The target is a cytochrome c from Thiobacillaceae: MTRMPYLVGMAMSVLLTANSQAATPDDMIKYRKNVMESNGGLMSATNAIINKKVPFDPQLKGYAQALASLNHGLSSLFPVGSQSQDSDALPEVWTKRDEFESRAHDAEAKATEFAKAAATGKNVDASFKSLSEACKSCHKEFRK

The starting design was a 70-residue minibinder: QYVMTDDDFRDYFSGGFGGGPPPDSSMGRFLYADLPEDDPAEREAERRRRYHQLDDALDEYMEREERRRR

The predicted pose of the binder on its target:
Amino acid sequence: MTRMPYLVGMAMSVLLTANSQAATPDDMIKYRKNVMESNGGLMSATNAIINKKVPFDPQLKGYAQALASLNHGLSSLFPVGSQSQDSDALPEVWTKRDEFESRAHDAEAKATEFAKAAATGKNVDASFKSLSEACKSCHKEFRK
Amino acid sequence: QYVMTDDDFRDYFSGGFGGGPPPDSSMGRFLYADLPEDDPAEREAERRRRYHQLDDALDEYMEREERRRR
Repeated sequence: MTRMPYLVGMAMSVLLTANSQAATPDDMIKYRKNVMESNGGLMSATNAIINKKVPFDPQLKGYAQALASLNHGLSSLFPVGSQSQDSDALPEVWTKRDEFESRAHDAEAKATEFAKAAATGKNVDASFKSLSEACKSCHKEFRK
Repeated sequence: QYVMTDDDFRDYFSGGFGGGPPPDSSMGRFLYADLPEDDPAEREAERRRRYHQLDDALDEYMEREERRRR
């Protein structure tokens, strides 16, 4: 009884958003562009902290958690039908979908590992490097 | 070849439309300047070659920064 609203939201969110009606290709492309720009800003800020360029070590945990949030469900930013000539995403995002999903999942996993490392102070350098490699790996195959 | 800076690091990790480096940035000028105009296939191939150089430059940047802080 009381669980219906969010289940309807979840099911219909596929179909609802899915009625989907909601997101045009242009809106989806703008949205994922902003998500990726936020990734770039957070990667730059965490990089500056890790390389001791700025004295904001206490902020590292929060920024790493934000990176994990931005990379959560990354492949959902690229639904079927959202391909555009105005996007840097290659057609392989949709034609090699299993590979893309795997790379997106790996990026999310590495961002989660980095957030855990930032919270404990252990393996920060290694986990940040692994996250950077996961992002590079996806870019090499799936961005123009 | 290309020597990545801190500003380039930020631009490298941006994706989608915002993930491409700004045309007036150092990385954007490297990627987009003097591309072949008369041959779309060669233009695309050259741009891909330049992106691969940026991938290598990222690796070199990360190693350089690690050495500097040790």

The site lay mainly along two helical stretches of the target, around M43 to N51 and F128 to K140, and took in the loop at D88 and the tail at R143 and K144. In the binder's first helix, F9 and F13 rested against a largely nonpolar patch that included the target's M43, F128 and C135. The binder's third helix ran alongside, pairing D59 and E65 with the target's K136 and K53, while a glycine-rich loop passed near the target's D88. All structures and outcomes here were predicted by computer, and none was tested experimentally. Each candidate was made by editing the incumbent, the best design up to that point, and was compared with it.

The first candidate, F17→H in the glycine-rich loop, scored level with the starting design. The phenylalanine had only grazed the target's D88, and the more polar histidine found no lasting partner. With so little contact in this pose, there was probably little to lose, and F17 stayed.

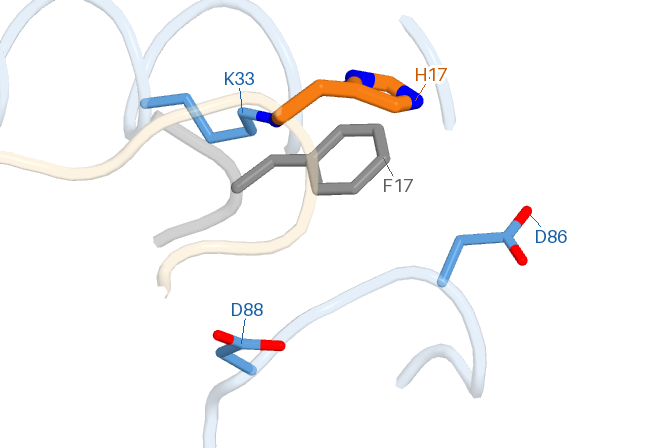
The F17→H edit near the target's K33, D86 and D88, with the old side chain in gray, the new one in orange and target residues in blue. These views use one predicted model apiece and draw its polar contacts as dashes; the discussion ignores those that don't recur across predictions.

R47→Y, in the third helix, also left the prediction about where it was. The arginine had brushed the target's K144, whereas the tyrosine lay against that lysine and hydrogen-bonded to the target's D88. These plausible new contacts brought no computed benefit, so the edit was not kept.

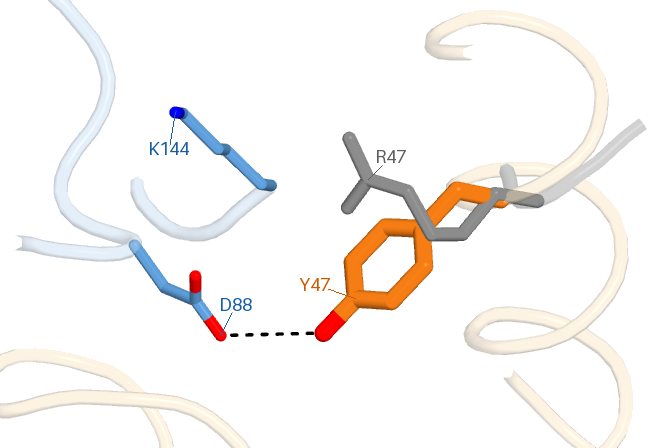
The R47→Y edit with the target's D88 and K144.

With R10→G, in the first helix, the score hardly moved. The arginine had leaned on the target's G41 and S44, while glycine, having no side chain, only skimmed G40 and S44. Although glycine tends to loosen helices, the swap was tolerated, suggesting that this side chain contributed little. The incumbent stood.

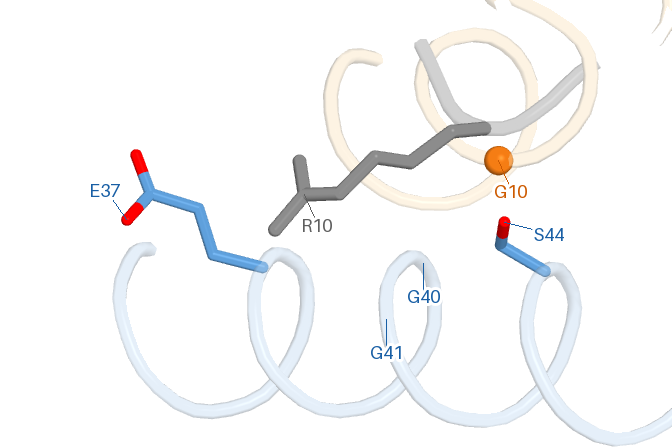
The R10→G edit beside the target's E37, G40, G41 and S44.

F17→D came out even in the prediction. Where phenylalanine had scarcely reached the target, aspartate formed a salt bridge with its R32 and hydrogen bonds to its S87 and the backbone of D88. It also sat near the negative side chain of D88, and repulsion or the cost of shedding water may have cancelled the gains. F17 was again retained.

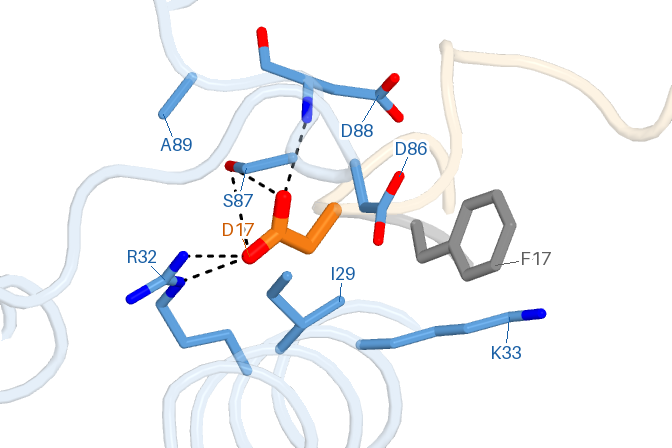
The F17→D edit among the target's I29, R32, K33, S87 and D88.

F13→M + H52→A was superior by the score and became the incumbent. In the first helix, methionine met the same target residues as phenylalanine had: M43, S132 and C135. Position 52, in the third helix, had no stable contact before or after. Elsewhere, the binder's R47 and D55 gained salt bridges to the target's D88 and R143. Flexible methionine may have fitted the patch more easily, and alanine favors helices, but neither edit was tried alone, so neither can take the credit.

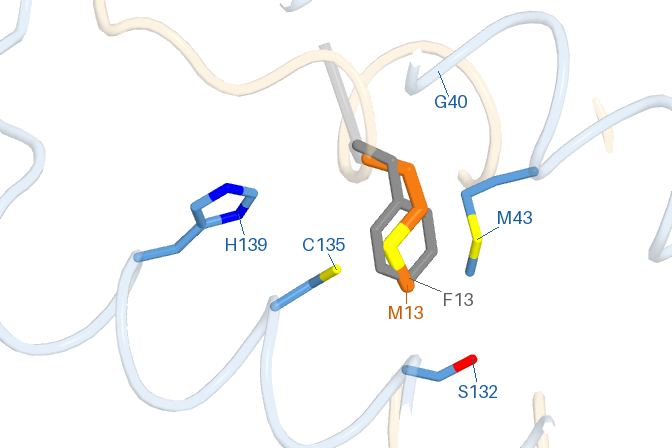
The F13→M edit against the target's M43, S132 and C135.

Y12→K, in the first helix, brought a predicted loss and was dropped. The tyrosine had rested on the target's K136 and H139, with a backbone hydrogen bond to H139. Lysine kept that bond but gave up the packing and put a positive charge near the target's R143. The salt bridges just gained by the binder's R47 and D55 also vanished. A flexible cation seemed a poor substitute for tyrosine in these basic surroundings.

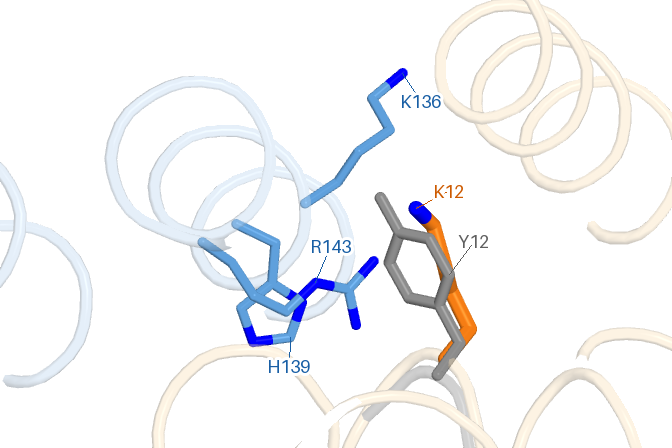
The Y12→K edit with the target's K136, H139 and R143.

R10→K made no appreciable difference to the score. Arginine touched the target's S44 in this incumbent, and lysine touched G41 and S44 while preserving the charge. Together with the glycine result, this suggested a tolerant position. The arginine remained.

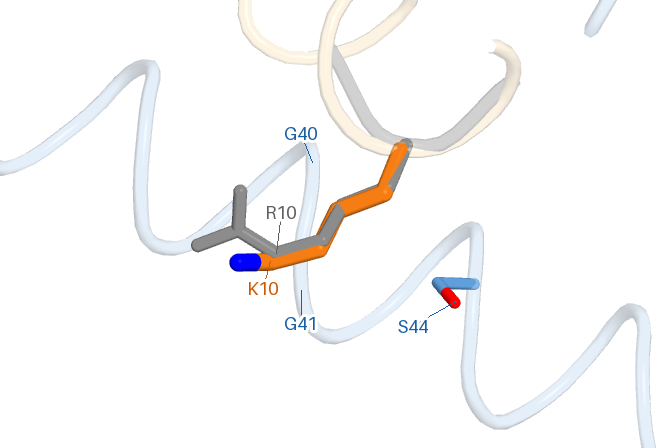
The R10→K edit near the target's G40, G41 and S44.

Y12→D was computed to be strongly unfavorable and was discarded. The binder could no longer be placed reliably on the target, so no new contacts could be compared with the tyrosine's hold on the target's K136 and H139. Since both charges had now fared badly here, the loss of the tyrosine itself was a likelier cause than repulsion alone.

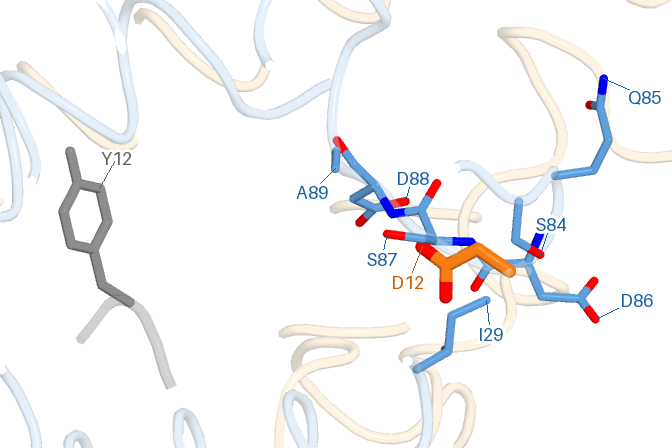
The Y12→D variant laid onto the earlier design's pose, with the target's I29 and S84 to A89.

G16→P, in the loop, came out ahead in the prediction and was carried forward. Glycine had made only glancing contact with the target's D88, A89 and R143. Proline nestled against D88, H139 and R143, and its backbone hydrogen-bonded to S87 and D88. The binder's F17 also reached the target's F100. Proline restricts the backbone and adds a small nonpolar surface, so it may have steadied a floppy loop in a useful shape.

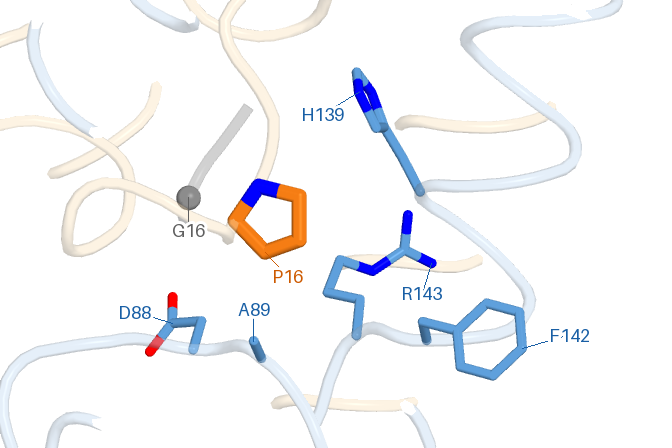
The G16→P edit among the target's D88, A89, H139 and R143.

A large predicted loss followed Y12→F, and the tyrosine was kept. Only a hydroxyl was removed, and phenylalanine preserved both the contact with the target's K136 and the backbone bond to H139. The binder's P16, however, lost its hold on the target's S87 and D88. The contacts at position 12 did not explain so large a drop. Lysine, aspartate and phenylalanine all lack the phenol group, which may have helped to organize the neighboring loop.

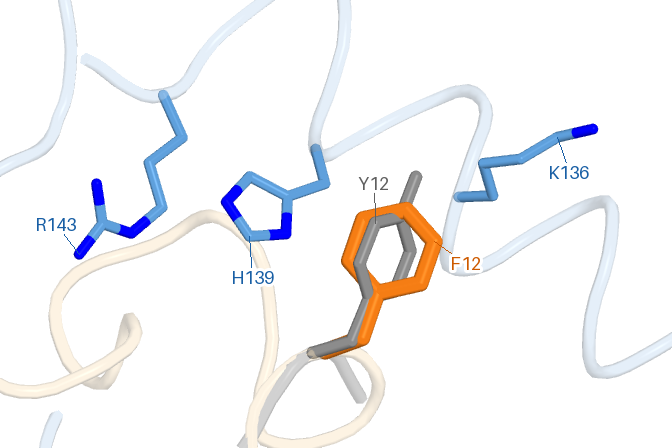
The Y12→F edit with the target's K136, H139 and R143.

G19→F, further along the loop, was computed to be favorable and gave a new incumbent. Glycine had hovered by the target's D86, S87 and D88. Phenylalanine settled against K33, M36 and D88, and its backbone hydrogen-bonded to the target's R143. The pose shifted too: the binder's D11 gained a backbone bond to R143, and P16 lost its bond to S87. A ring can cover both a methionine and the nonpolar stem of a lysine, which plausibly anchored the loop, though the rearrangement may also have contributed.

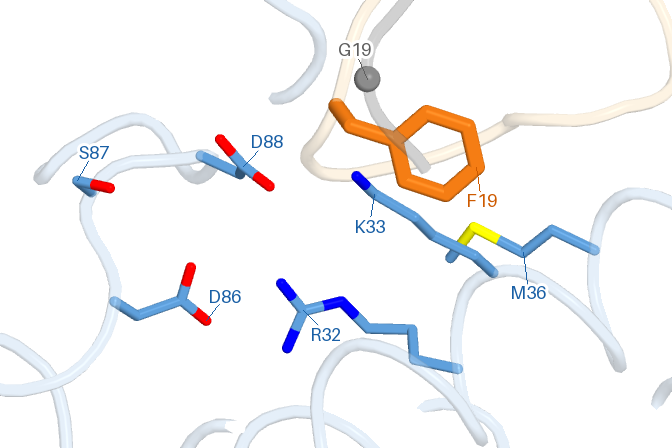
The G19→F edit beside the target's K33, M36 and D86 to D88.

P21→L + A52→R fell behind in the prediction and was set aside. In the loop, leucine grazed the target's R143 just as proline had. Arginine at 52 came lightly against the target's K140, where alanine had made no lasting contact. The backbone bond between the binder's G18 and the target's K144 was lost. A looser loop or an extra positive charge near a lysine could have been responsible, but the effects could not be separated.

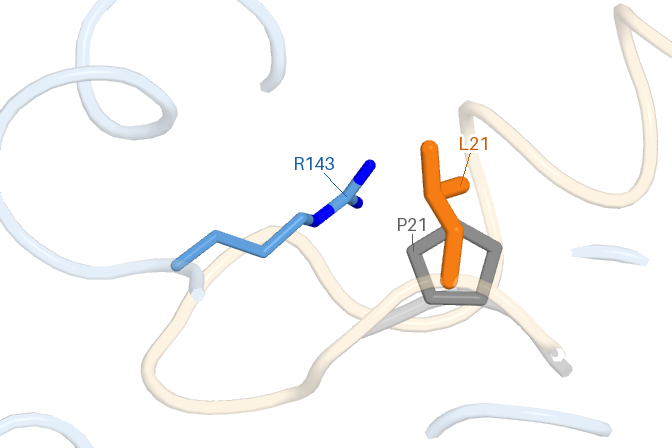
The P21→L edit near the target's R143.

Y61→K + R70→M was inferior by the score and was not adopted. In the third helix, the tyrosine's hydrogen bond to the target's N47 gave way to a lysine close to the target's K53, exchanging an attraction for a likely repulsion. The terminal position 70 stayed clear of the target either way. The binder's G18 also lost its backbone bonds to the target's F142 and K144. Position 61 offered the readier explanation, though it was never edited alone.

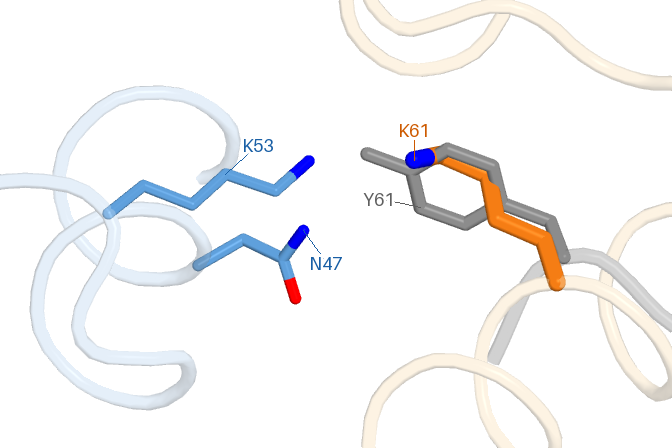
The Y61→K edit with the target's N47 and K53.

For E65→L + E66→S, near the end of the third helix, the predicted loss was large, and the incumbent held. Leucine kept the glutamate's contact with the target's N51 but could not replace its salt bridge to K53. Serine at 66 gave up a faint contact with that same asparagine. Far away, the binder's G18 switched its backbone bonds from the target's F142 and K144 to D88 and A89. Removing negative charge may have unsettled the whole pose, though the share of each edit was unknown.

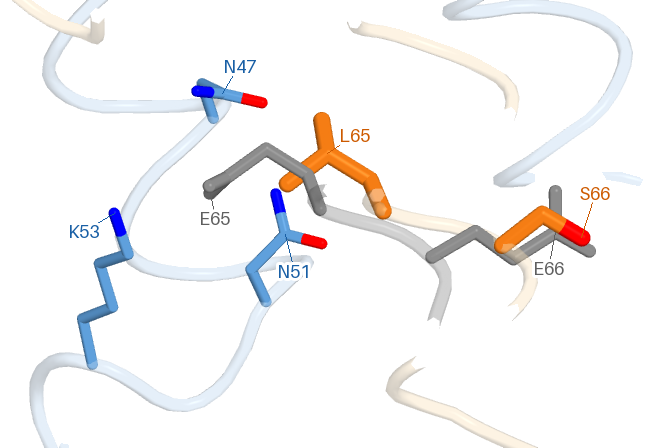
The E65→L + E66→S edits beside the target's N47, N51 and K53.

G18→L, in the loop, was computed to be unfavorable, so glycine stayed. Leucine reached the target's M36 and F78, but at the expense of the glycine's backbone bonds to F142 and K144. The binder's D11, Y12 and G15 also lost their backbone bonds to the target's R143. Glycine allows close approaches and backbone angles that leucine does not, and here that apparently mattered more than added nonpolar contact.

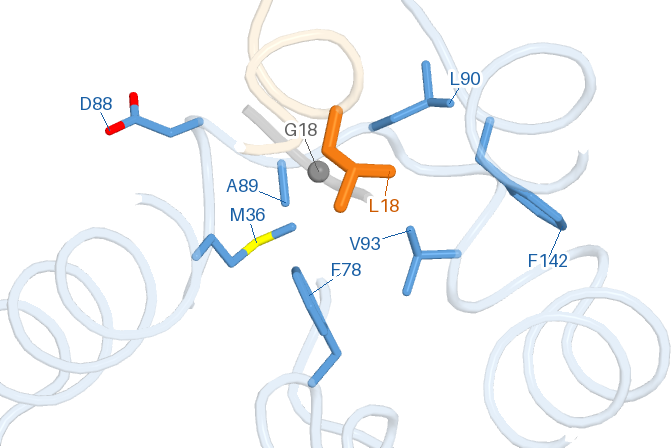
The G18→L edit among the target's M36, F78, D88 and F142.

F9→M, in the first helix, came out behind in the prediction and was not kept. Methionine touched the same target residues as phenylalanine, namely M43, S44, N47 and F128, but the binder's L58 lost contact with the target's E133, and its M62 with K129 and S132. The rigid ring may have filled this spot better and helped seat the third helix. The same swap had been part of a gain at position 13, so it did not transfer between neighboring sites.

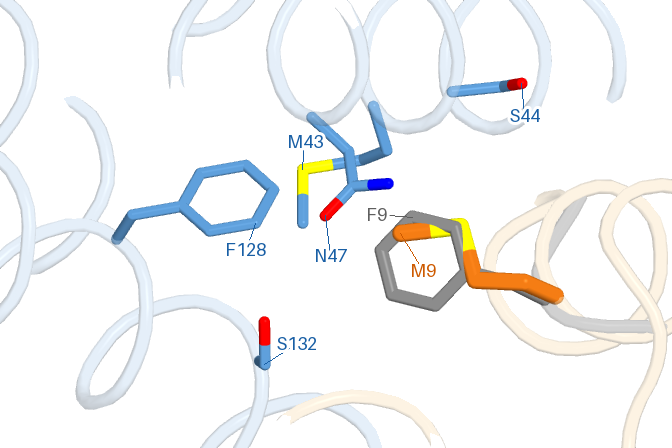
The F9→M edit against the target's M43, S44, N47 and F128.

P16→W proved inferior by the score, leaving proline in place. In the shifted pose, proline lay against the target's M36 and C135. Tryptophan kept these contacts and extended to L74, A107 and H139, yet the binder's D11 and Y12 lost their backbone bonds to the target's R143. As both glycine and tryptophan did worse than proline, a compact, constrained residue seemed to suit this position best.

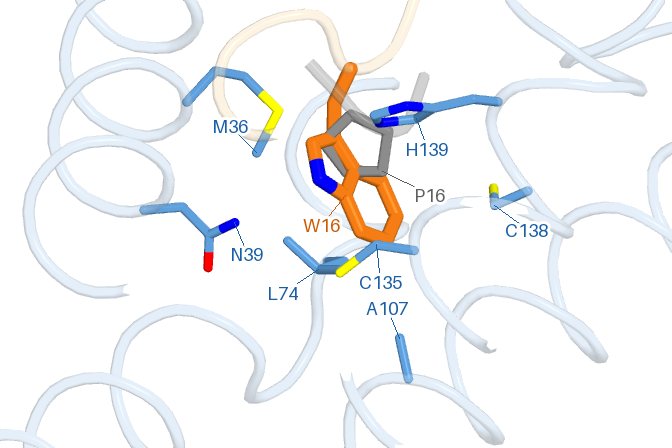
The P16→W edit among the target's M36, L74, A107, C135 and H139.

The best design overall carried F13→M + G16→P + G19→F + H52→A. It was far superior to the start by the score, and its interface was predicted with confidence.

Its sequence was: QYVMTDDDFRDYMSGPFGFGPPPDSSMGRFLYADLPEDDPAEREAERRRRYAQLDDALDEYMEREERRRR

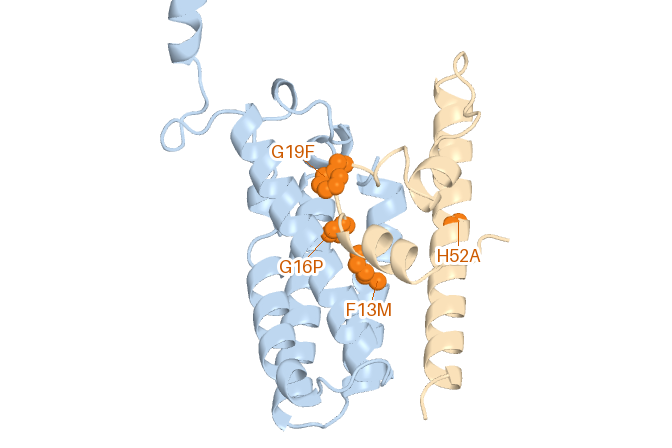
The whole final complex, with the target in pale blue, the binder in pale orange and the side chains that differ from the start as orange spheres.

On this target, the predictions favored a nonpolar anchor in the binder's first helix, with an aromatic ring at 9 against the target's M43 and F128, and methionine at 13, which arrived together with alanine at 52. Position 12 needed tyrosine, as even phenylalanine fared much worse, whereas position 10 was tolerant. In the loop, they favored proline at 16, phenylalanine at 19 against the target's K33 and M36, and glycine at 18, whose backbone paired with the target's F142 and K144. The binder's F17 ended up surrounded by the target's M36, L74, F78 and F100, so its early tolerance of polar edits may not hold in the final pose.

Along the third helix, the predictions favored keeping a hydrogen-bonding tyrosine at 61 for the target's N47 and an acidic residue at 65 for its K53, though both lessons came from paired edits. They disfavored new positive charges beside the target's K53 and R143, and bulky residues at 16 or 18, which added contacts while breaking the binder's backbone bonds to the target's tail.